# Reshaping a minibinder for a BLUF domain-containing protein

The target was a BLUF domain-containing protein from Paraglaciecola.

Target sequence: MSKLQALVYVSSAIKMLTPEQVEYLLTRARERNKQYGVTGVLLYIGGNFMQYIEGPSSELVLIYDIIKSDPGHTGLIELMHCDIEQREFCDWAMAYCTKERNVSVHQYNDRSILEDKLGFSASDETPSRTLLLNFWLRNSA

Starting binder: SNKEYEEILEKIKKHLKELKEEMAEIEKEGDFDAEEIEEIKHLQRRIDFLEELAELIEEIIEENQ

Predicted complex (target, then binder):
């Protein structure tokens, strides 16, 4: 019923997160996203977030309102909010990609999902996909 | 199109200006206890992040010309 949309934003964690704090954030985000049919990826680099989320427009707005009111981050800048034809991350309630070396036993780095997309380009790139993939590539180590 | 990237770049530059003004205001107070030092570090990380993002977007715009 609702159009499929994608949204990209950046923000900053209030303080550098411990691995346990990241795990808690991911658990809550994944539960919420699954409930609303939202999929996406979260990048965490140097205390800063870039998040790409996709889903039906009405549910995406609800999730984004929750994100905007989350006291765990500040300085939110919405970069893009656009219609899309198909999901990029349909199997992922929230993939997690980080350049941080220190990980807990419960913190998984899903970076392969982005790296696979770099090897197999879609026929037509959307601005949101271009920004996400190129920002990740620029920050690769 | 570059129009979307240029709009994003303008948003980022506006936020960078605000963050740099906030940093300068703290530095003008000249009172740096441990809490204020952490606040300065936090602001610097945000500035560095947004500068990196702005540089990326500028490169995308140039490649598309």
């Amino acid at each position: 019923m609702s159009k499929l949309q994608a949204l990209v934003y950046v923000s900053s964690a209030i303080k550098m997160l411990t691995p346990e704090q990241v795990e808690y954030l991911l658990t809550r985000a994944r539960e919420r996203n699954k409930q609303y049919g939202v999929t996406g990826v979260l990048l965490y680099i140097g205390g800063n977030f870039m998040q790409y989320i996709e889903g039906p427009s009405s549910e995406l707005v609800l999730i984004y309102d929750i994100i905007k009111s989350d006291p765990g981050h500040t300085g939110l800048i919405e970069l893009m909010h656009c219609d899309i034809e198909q999901r990029e991350f349909c199997d992922w309630a929230m993939a997690y990609c980080t350049k941080e070396r220190n990980v807990s036993v419960h913190q998984y780095n899903d970076r392969s999902i982005l790296e696979d997309k770099l090897g197999f380009s879609a026929s037509d790139e959307t601005p949101s996909r271009t920004l996400l993939l190129n920002f990740w590539l620029r920050n690769s180590a | 199109s570059n129009k979307e990237y240029e709009e994003i770049l303008e948003k980022i530059k506006k936020h960078l200006k605000e963050l740099k003004e906030e940093m300068a205001e703290i530095e003008k107070e000249g009172d740096f206890d441990a809490e204020e030092i952490e606040e300065i570090k936090h602001l610097q990380r945000r500035i560095d992040f947004l500068e990196e993002l702005a540089e990326l977007i500028e490169e995308i715009i140039e490649e598309n010309q």

All structures and binding changes here were predicted by a model, not measured.

## Trial 1: E4->L + L56->V

Scoring E4->L + L56->V suggested better binding, making this the reference. On the binder's first helix, leucine 4 kept glutamate's contact with target P127 and added M80, plausibly suiting that nonpolar patch. On the second, valine 56 stayed against target N134 but traded F135 for R138. Either substitution could explain the gain.

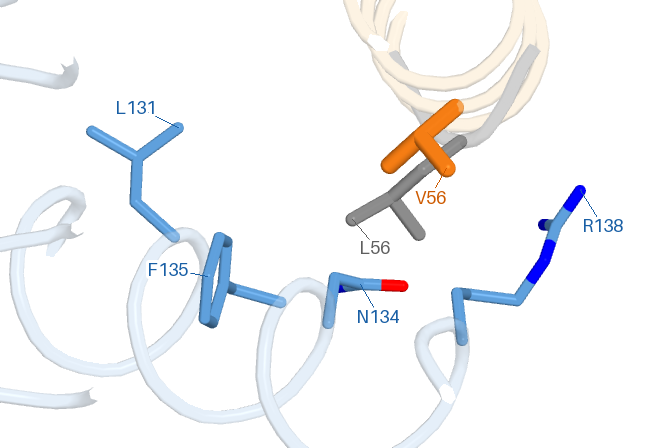
L56->V near target N134, F135 and R138, with the old side chain gray, the new orange and target residues blue. Only one of the repeated predictions is pictured each time, with dashes for its possible hydrogen bonds; the text goes by what most predictions agree on, which may be fewer bonds.

## Trial 2: R46->A + F49->Q + E55->D + V56->P

Per the model, these second-helix substitutions probably impaired recognition, so we dropped them. Alanine 46 lost target S12 and T74, glutamine 49 kept F135 but lost V10 and N48, and aspartate 55 and proline 56 lost R138. The binder shifted, perhaps through both lost packing and proline's strain on the helix.

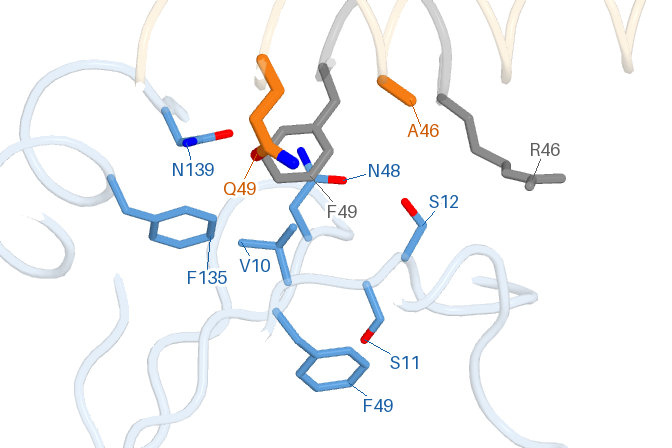
F49->Q and R46->A near target V10, S12, N48 and F135.

## Trial 3: H42->R + D48->P

Relative to the reference, this pair made the predicted interaction stronger, and we carried both forward. Like histidine, arginine 42 lay against target I14, but it also hydrogen-bonded to that loop's backbone. Binder position 48 made no consistent contact before or after, though an indirect effect of proline remained possible.

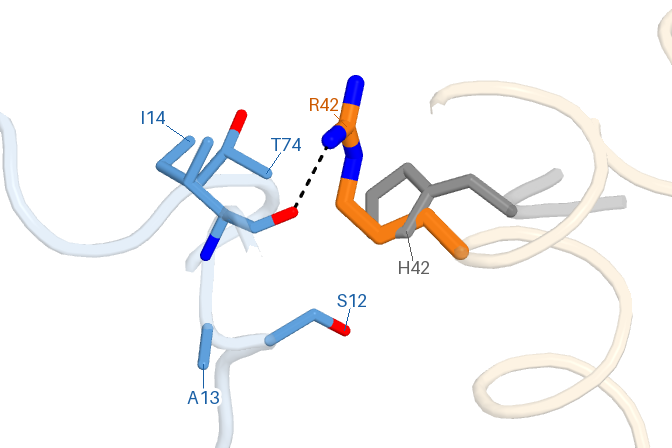
H42->R near target S12, A13, I14 and T74.

## Trial 4: L4->H + E38->P + E52->M + L53->R

Scoring suggested far poorer binding, and the reference stood. The model could not place this variant reliably, leaving its contacts unknown. Binder L53 had nestled against target M50, L79 and F135, so a charge there was a likely culprit, although the other substitutions could have contributed.

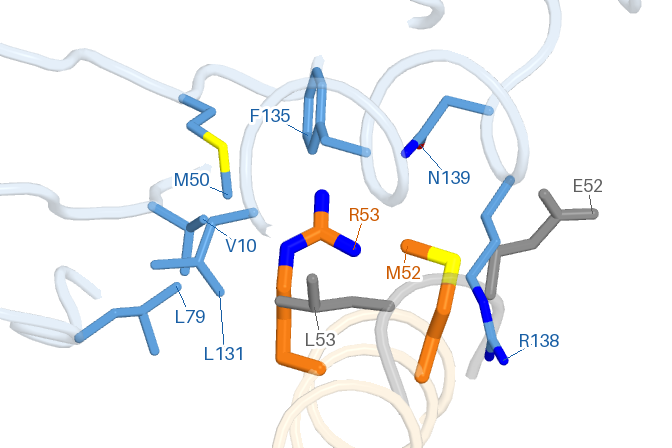
L53->R and E52->M near target M50, L79 and F135.

## Trial 5: E52->D + I57->T

The model indicated that recognition probably stayed intact, and we kept the reference. Aspartate 52 exchanged packing on target F135 for a salt bridge with R138 and a hydrogen bond to S140. The smaller, polar threonine 57 only grazed target L131, isoleucine's packing partner. A gain and a loss may have cancelled.

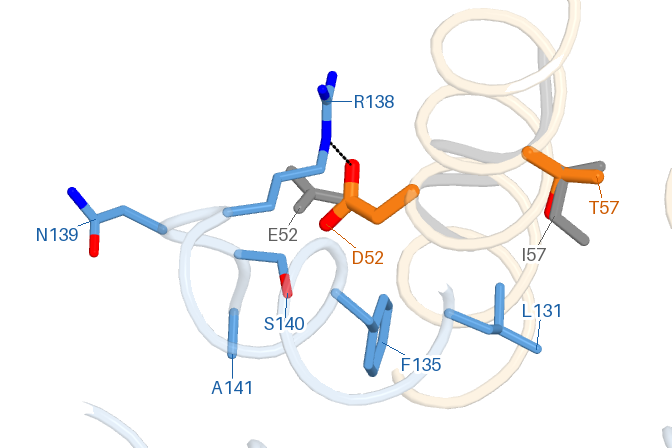
E52->D and I57->T near target L131, R138 and S140.

## Trial 6: R46->K + E52->D

Against the reference, the predicted interaction was neither stronger nor weaker, so neither substitution was adopted. Lysine 46 preserved arginine's hydrogen bond to the target's G75 backbone but not its packing there. Aspartate 52 again paired with target R138 without an evident net benefit.

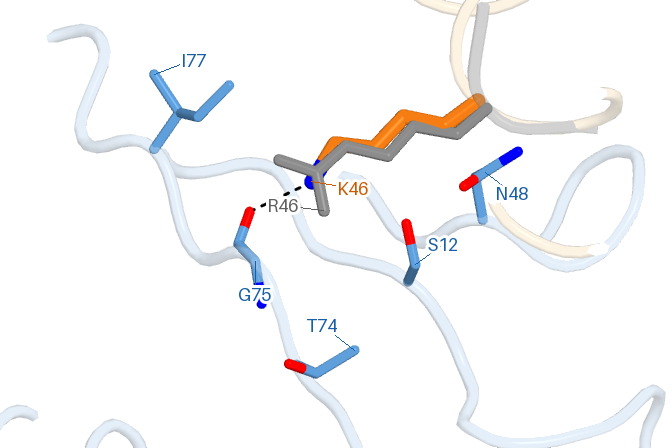
R46->K near target T74, G75 and I77.

## Trial 7: F49->L + E52->R

Scoring this pair suggested far poorer binding, and we discarded it. Leucine 49 touched target N48 and F135 but missed V10, which phenylalanine had reached. Arginine 52 hydrogen-bonded to target N139 and the R138 backbone, yet brought like charges together. Either could have hurt, and the first helix also lost packing on target M80.

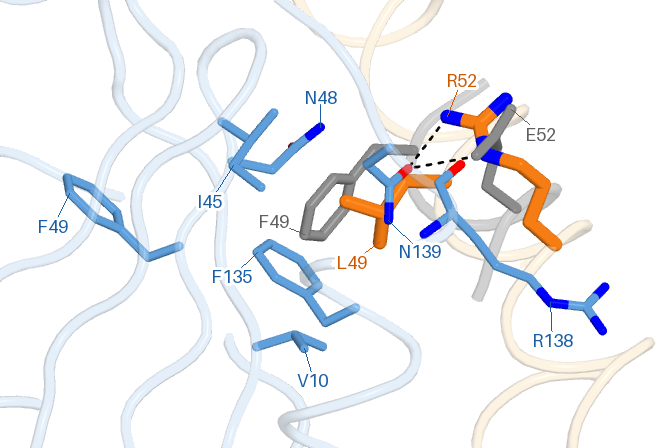
F49->L and E52->R near target V10, F135, R138 and N139.

## Trial 8: Y5->V + K11->R + R45->H + E59->D

Per the model, this set probably impaired recognition greatly, so the reference stayed. Valine 5 lost tyrosine's contacts with target M80 and P127, while arginine 11 gave up lysine's packing on I77 and hydrogen bond to the E78 backbone. Histidine 45 touched target G46 instead of M16, and aspartate 59 retained the R138 salt bridge. With binder L4 and I8 also leaving target M80, a loosened first helix seemed a plausible cause.

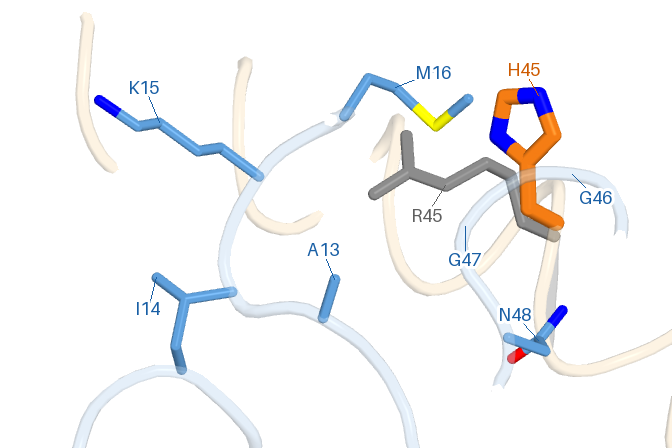
R45->H near target M16, G46 and N48.

## Trial 9: I8->M + E38->I + R46->Y + E52->D

These substitutions made the predicted interaction stronger, and all entered the reference. Tyrosine 46 kept the hydrogen bond to the target's G75 backbone while spreading its ring over S11, S12 and N48. Methionine 8 added target L131 to L79 and M80. Isoleucine 38 still met target K15, and aspartate 52 merely brushed F135 and N139. Tyrosine's broader packing was an attractive explanation, but was never isolated.

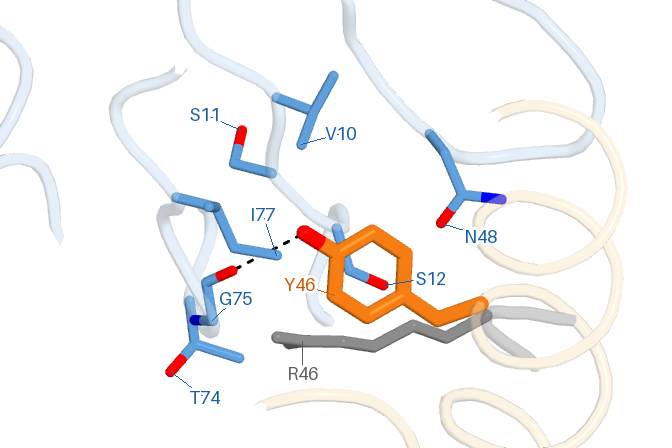
R46->Y near target S11, S12, N48 and G75.

## Trial 10: M8->I + I12->M

Scoring suggested essentially unchanged binding, and the reference stayed. On the first helix, isoleucine 8 held target L79 and M80 but lost L131, which binder I60 picked up. Methionine 12 packed on target L79 as isoleucine had. This patch apparently accepted different hydrophobic shapes.

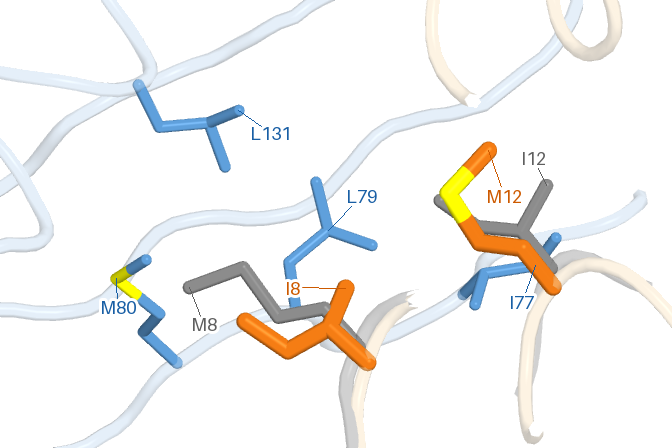
M8->I and I12->M near target L79, M80 and L131.

## Trial 11: Y5->F + M8->I

Per the model, this pair probably left recognition intact, and we did not adopt it. Phenylalanine 5 kept target P127 and added M80 and T130, while isoleucine 8 again lost L131. Tyrosine's hydroxyl and methionine's extra reach both looked dispensable.

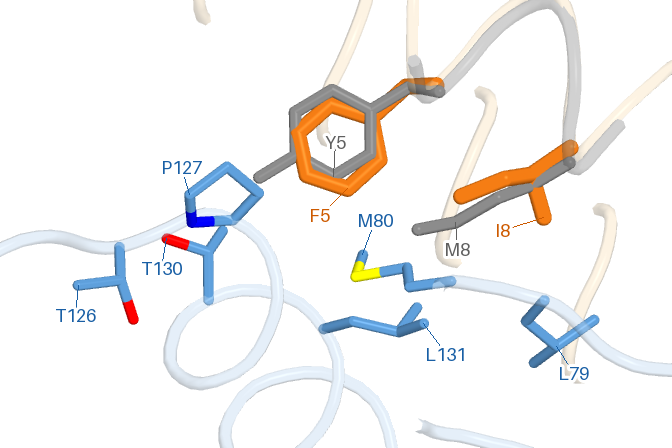
Y5->F and M8->I near target M80, P127, T130 and L131.

## Trial 12: E55->F + E59->L

The predicted interaction was about as strong as that of the reference, which remained. Both binder glutamates had formed salt bridges with target R138. Phenylalanine 55 only packed against it, and leucine 59 had no lasting contact. Binder D52 now paired with that arginine, perhaps compensating.

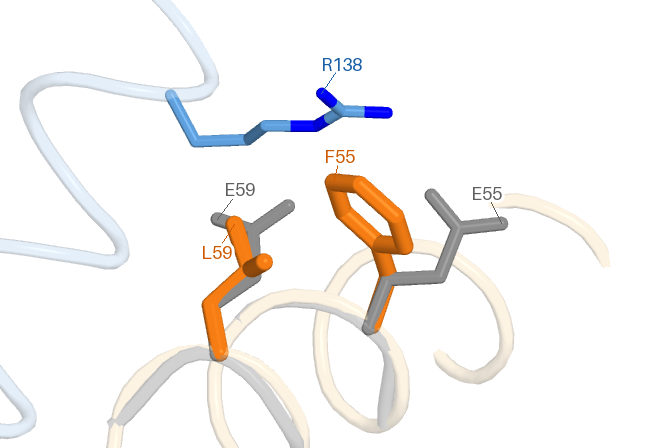
E55->F and E59->L near target R138.

## Trial 13: M8->L + I60->L

Scoring suggested similar binding, leaving the reference in place. Leucine 8 kept only target L79, losing M80 and L131. Late in the second helix, leucine 60 added target L131 to T130 and N134, while binder Y5 took up M80. The packing seemed simply to be redistributed.

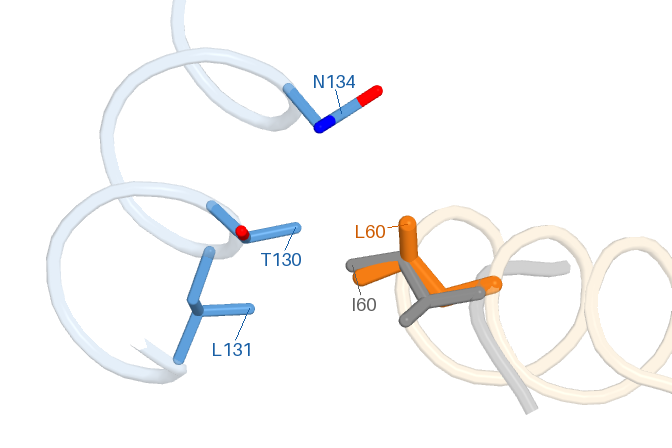
I60->L near target T130, L131 and N134.

## Trial 14: R45->K + I57->L

The model indicated that recognition was probably preserved, and we retained the reference. Lysine 45 lost arginine's hydrogen bonds to the target's A13 and I14 backbone, but still packed on M16 and bonded to N48 through its own backbone. Leucine 57 met target L131 as isoleucine had. The lost bonds may have mattered little, or been offset by a new salt bridge from binder D52 to target R101.

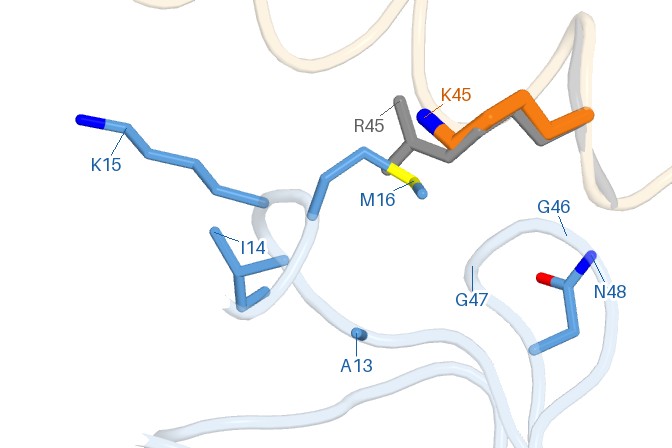
R45->K near target A13, I14, M16 and N48.

## Trial 15: E55->D + E59->D

Relative to the reference, predicted binding hardly moved, so the glutamates stayed. Both shorter acids still formed salt bridges with target R138, although position 55 lost its packing there. The long, flexible arginine could presumably accommodate either length.

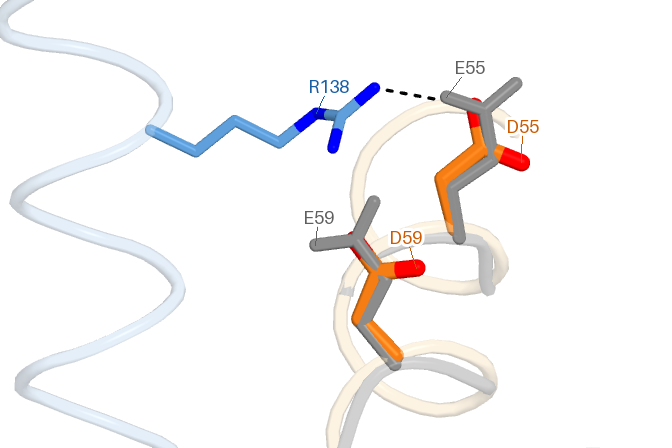
E55->D and E59->D near target R138.

## Trial 16: R42->W + F49->Y

Scoring suggested unchanged binding, and the reference held. Tryptophan 42 kept target T74 and traded S12 for I14. Tyrosine 49 preserved packing on target V10, N48 and F135, adding hydrogen bonds to the backbone of target F49 and M50. Those bonds brought no evident net gain, possibly because burying a hydroxyl has a cost.

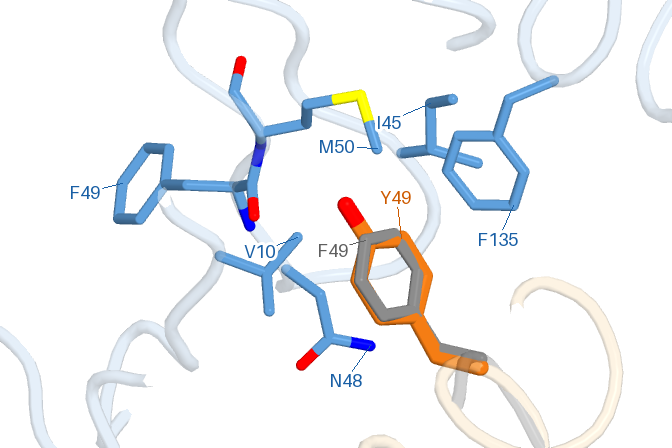
F49->Y near target V10, N48, F49, M50 and F135.

## Trial 17: R42->Y + L53->F

Per the model, this pair probably impaired recognition, and we dropped it. Tyrosine 42 added target I14 to S12 and T74. Phenylalanine 53 kept target M50 and F135 but swapped V10 for L131 and N134, while binder Y5 lost target P127 and M8 lost M80. Since an aromatic at 42 had been tolerated, crowding at 53 seemed the likelier cause.

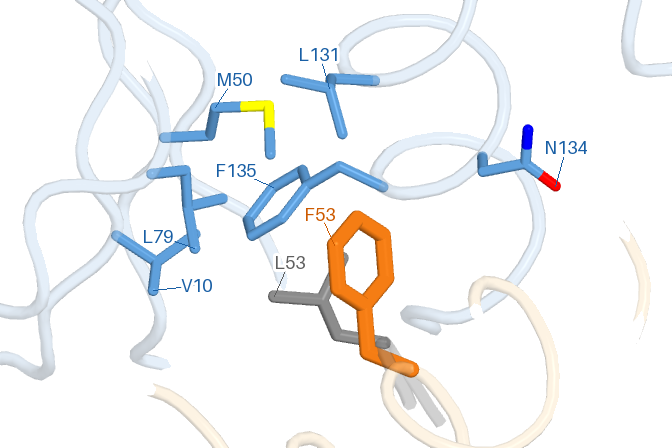
L53->F near target V10, M50, L131, N134 and F135.

## The resulting design

The best design came from trial 9 and carried E4->L + I8->M + E38->I + H42->R + R46->Y + D48->P + E52->D + L56->V. Its interface was confidently modelled, and its predicted binding was far better than at the start.

Final binder: SNKLYEEMLEKIKKHLKELKEEMAEIEKEGDFDAEEIIEIKRLQRYIPFLEDLAEVIEEIIEENQ

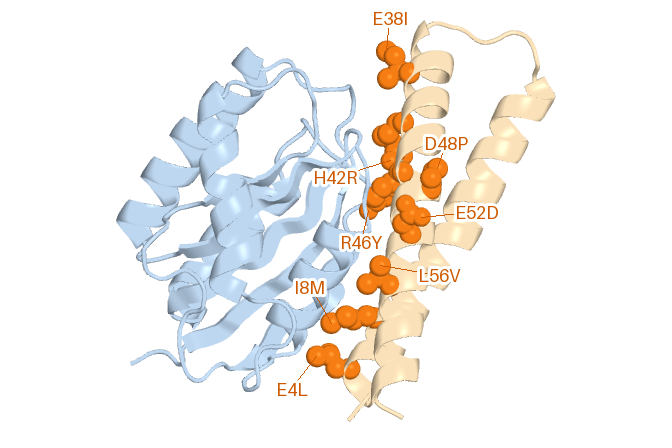
The final complex, with the target pale blue, the binder pale orange and side chains differing from the start as orange spheres.

## What the target wanted

The predictions favored a hydrophobic center against target V10, M50 and F135, with an aromatic at binder position 49 and leucine at 53. Beside it, binder V56, I57 and I60 covered the target helix carrying L131 and N134. On the first helix, they favored leucine at 4, an aromatic at 5 and adaptable hydrophobic residues at 8 and 12 over target L79, M80 and P127, with binder K11 bonding to the target's E78 backbone.

Toward the target's loops, the favored design combined packing with backbone hydrogen bonds through binder Y46 and R45, though lysine served at 45. Target R138 was best left with an acidic partner nearby, apparently from binder position 52, 55 or 59.

Since substitutions always came in groups, the warnings remained inferences. The predictions argued against losing the ring at 5 or 49, trimming 46 to alanine, putting charge or extra bulk at 53, placing arginine at 52 beside target R138, and introducing proline at 56.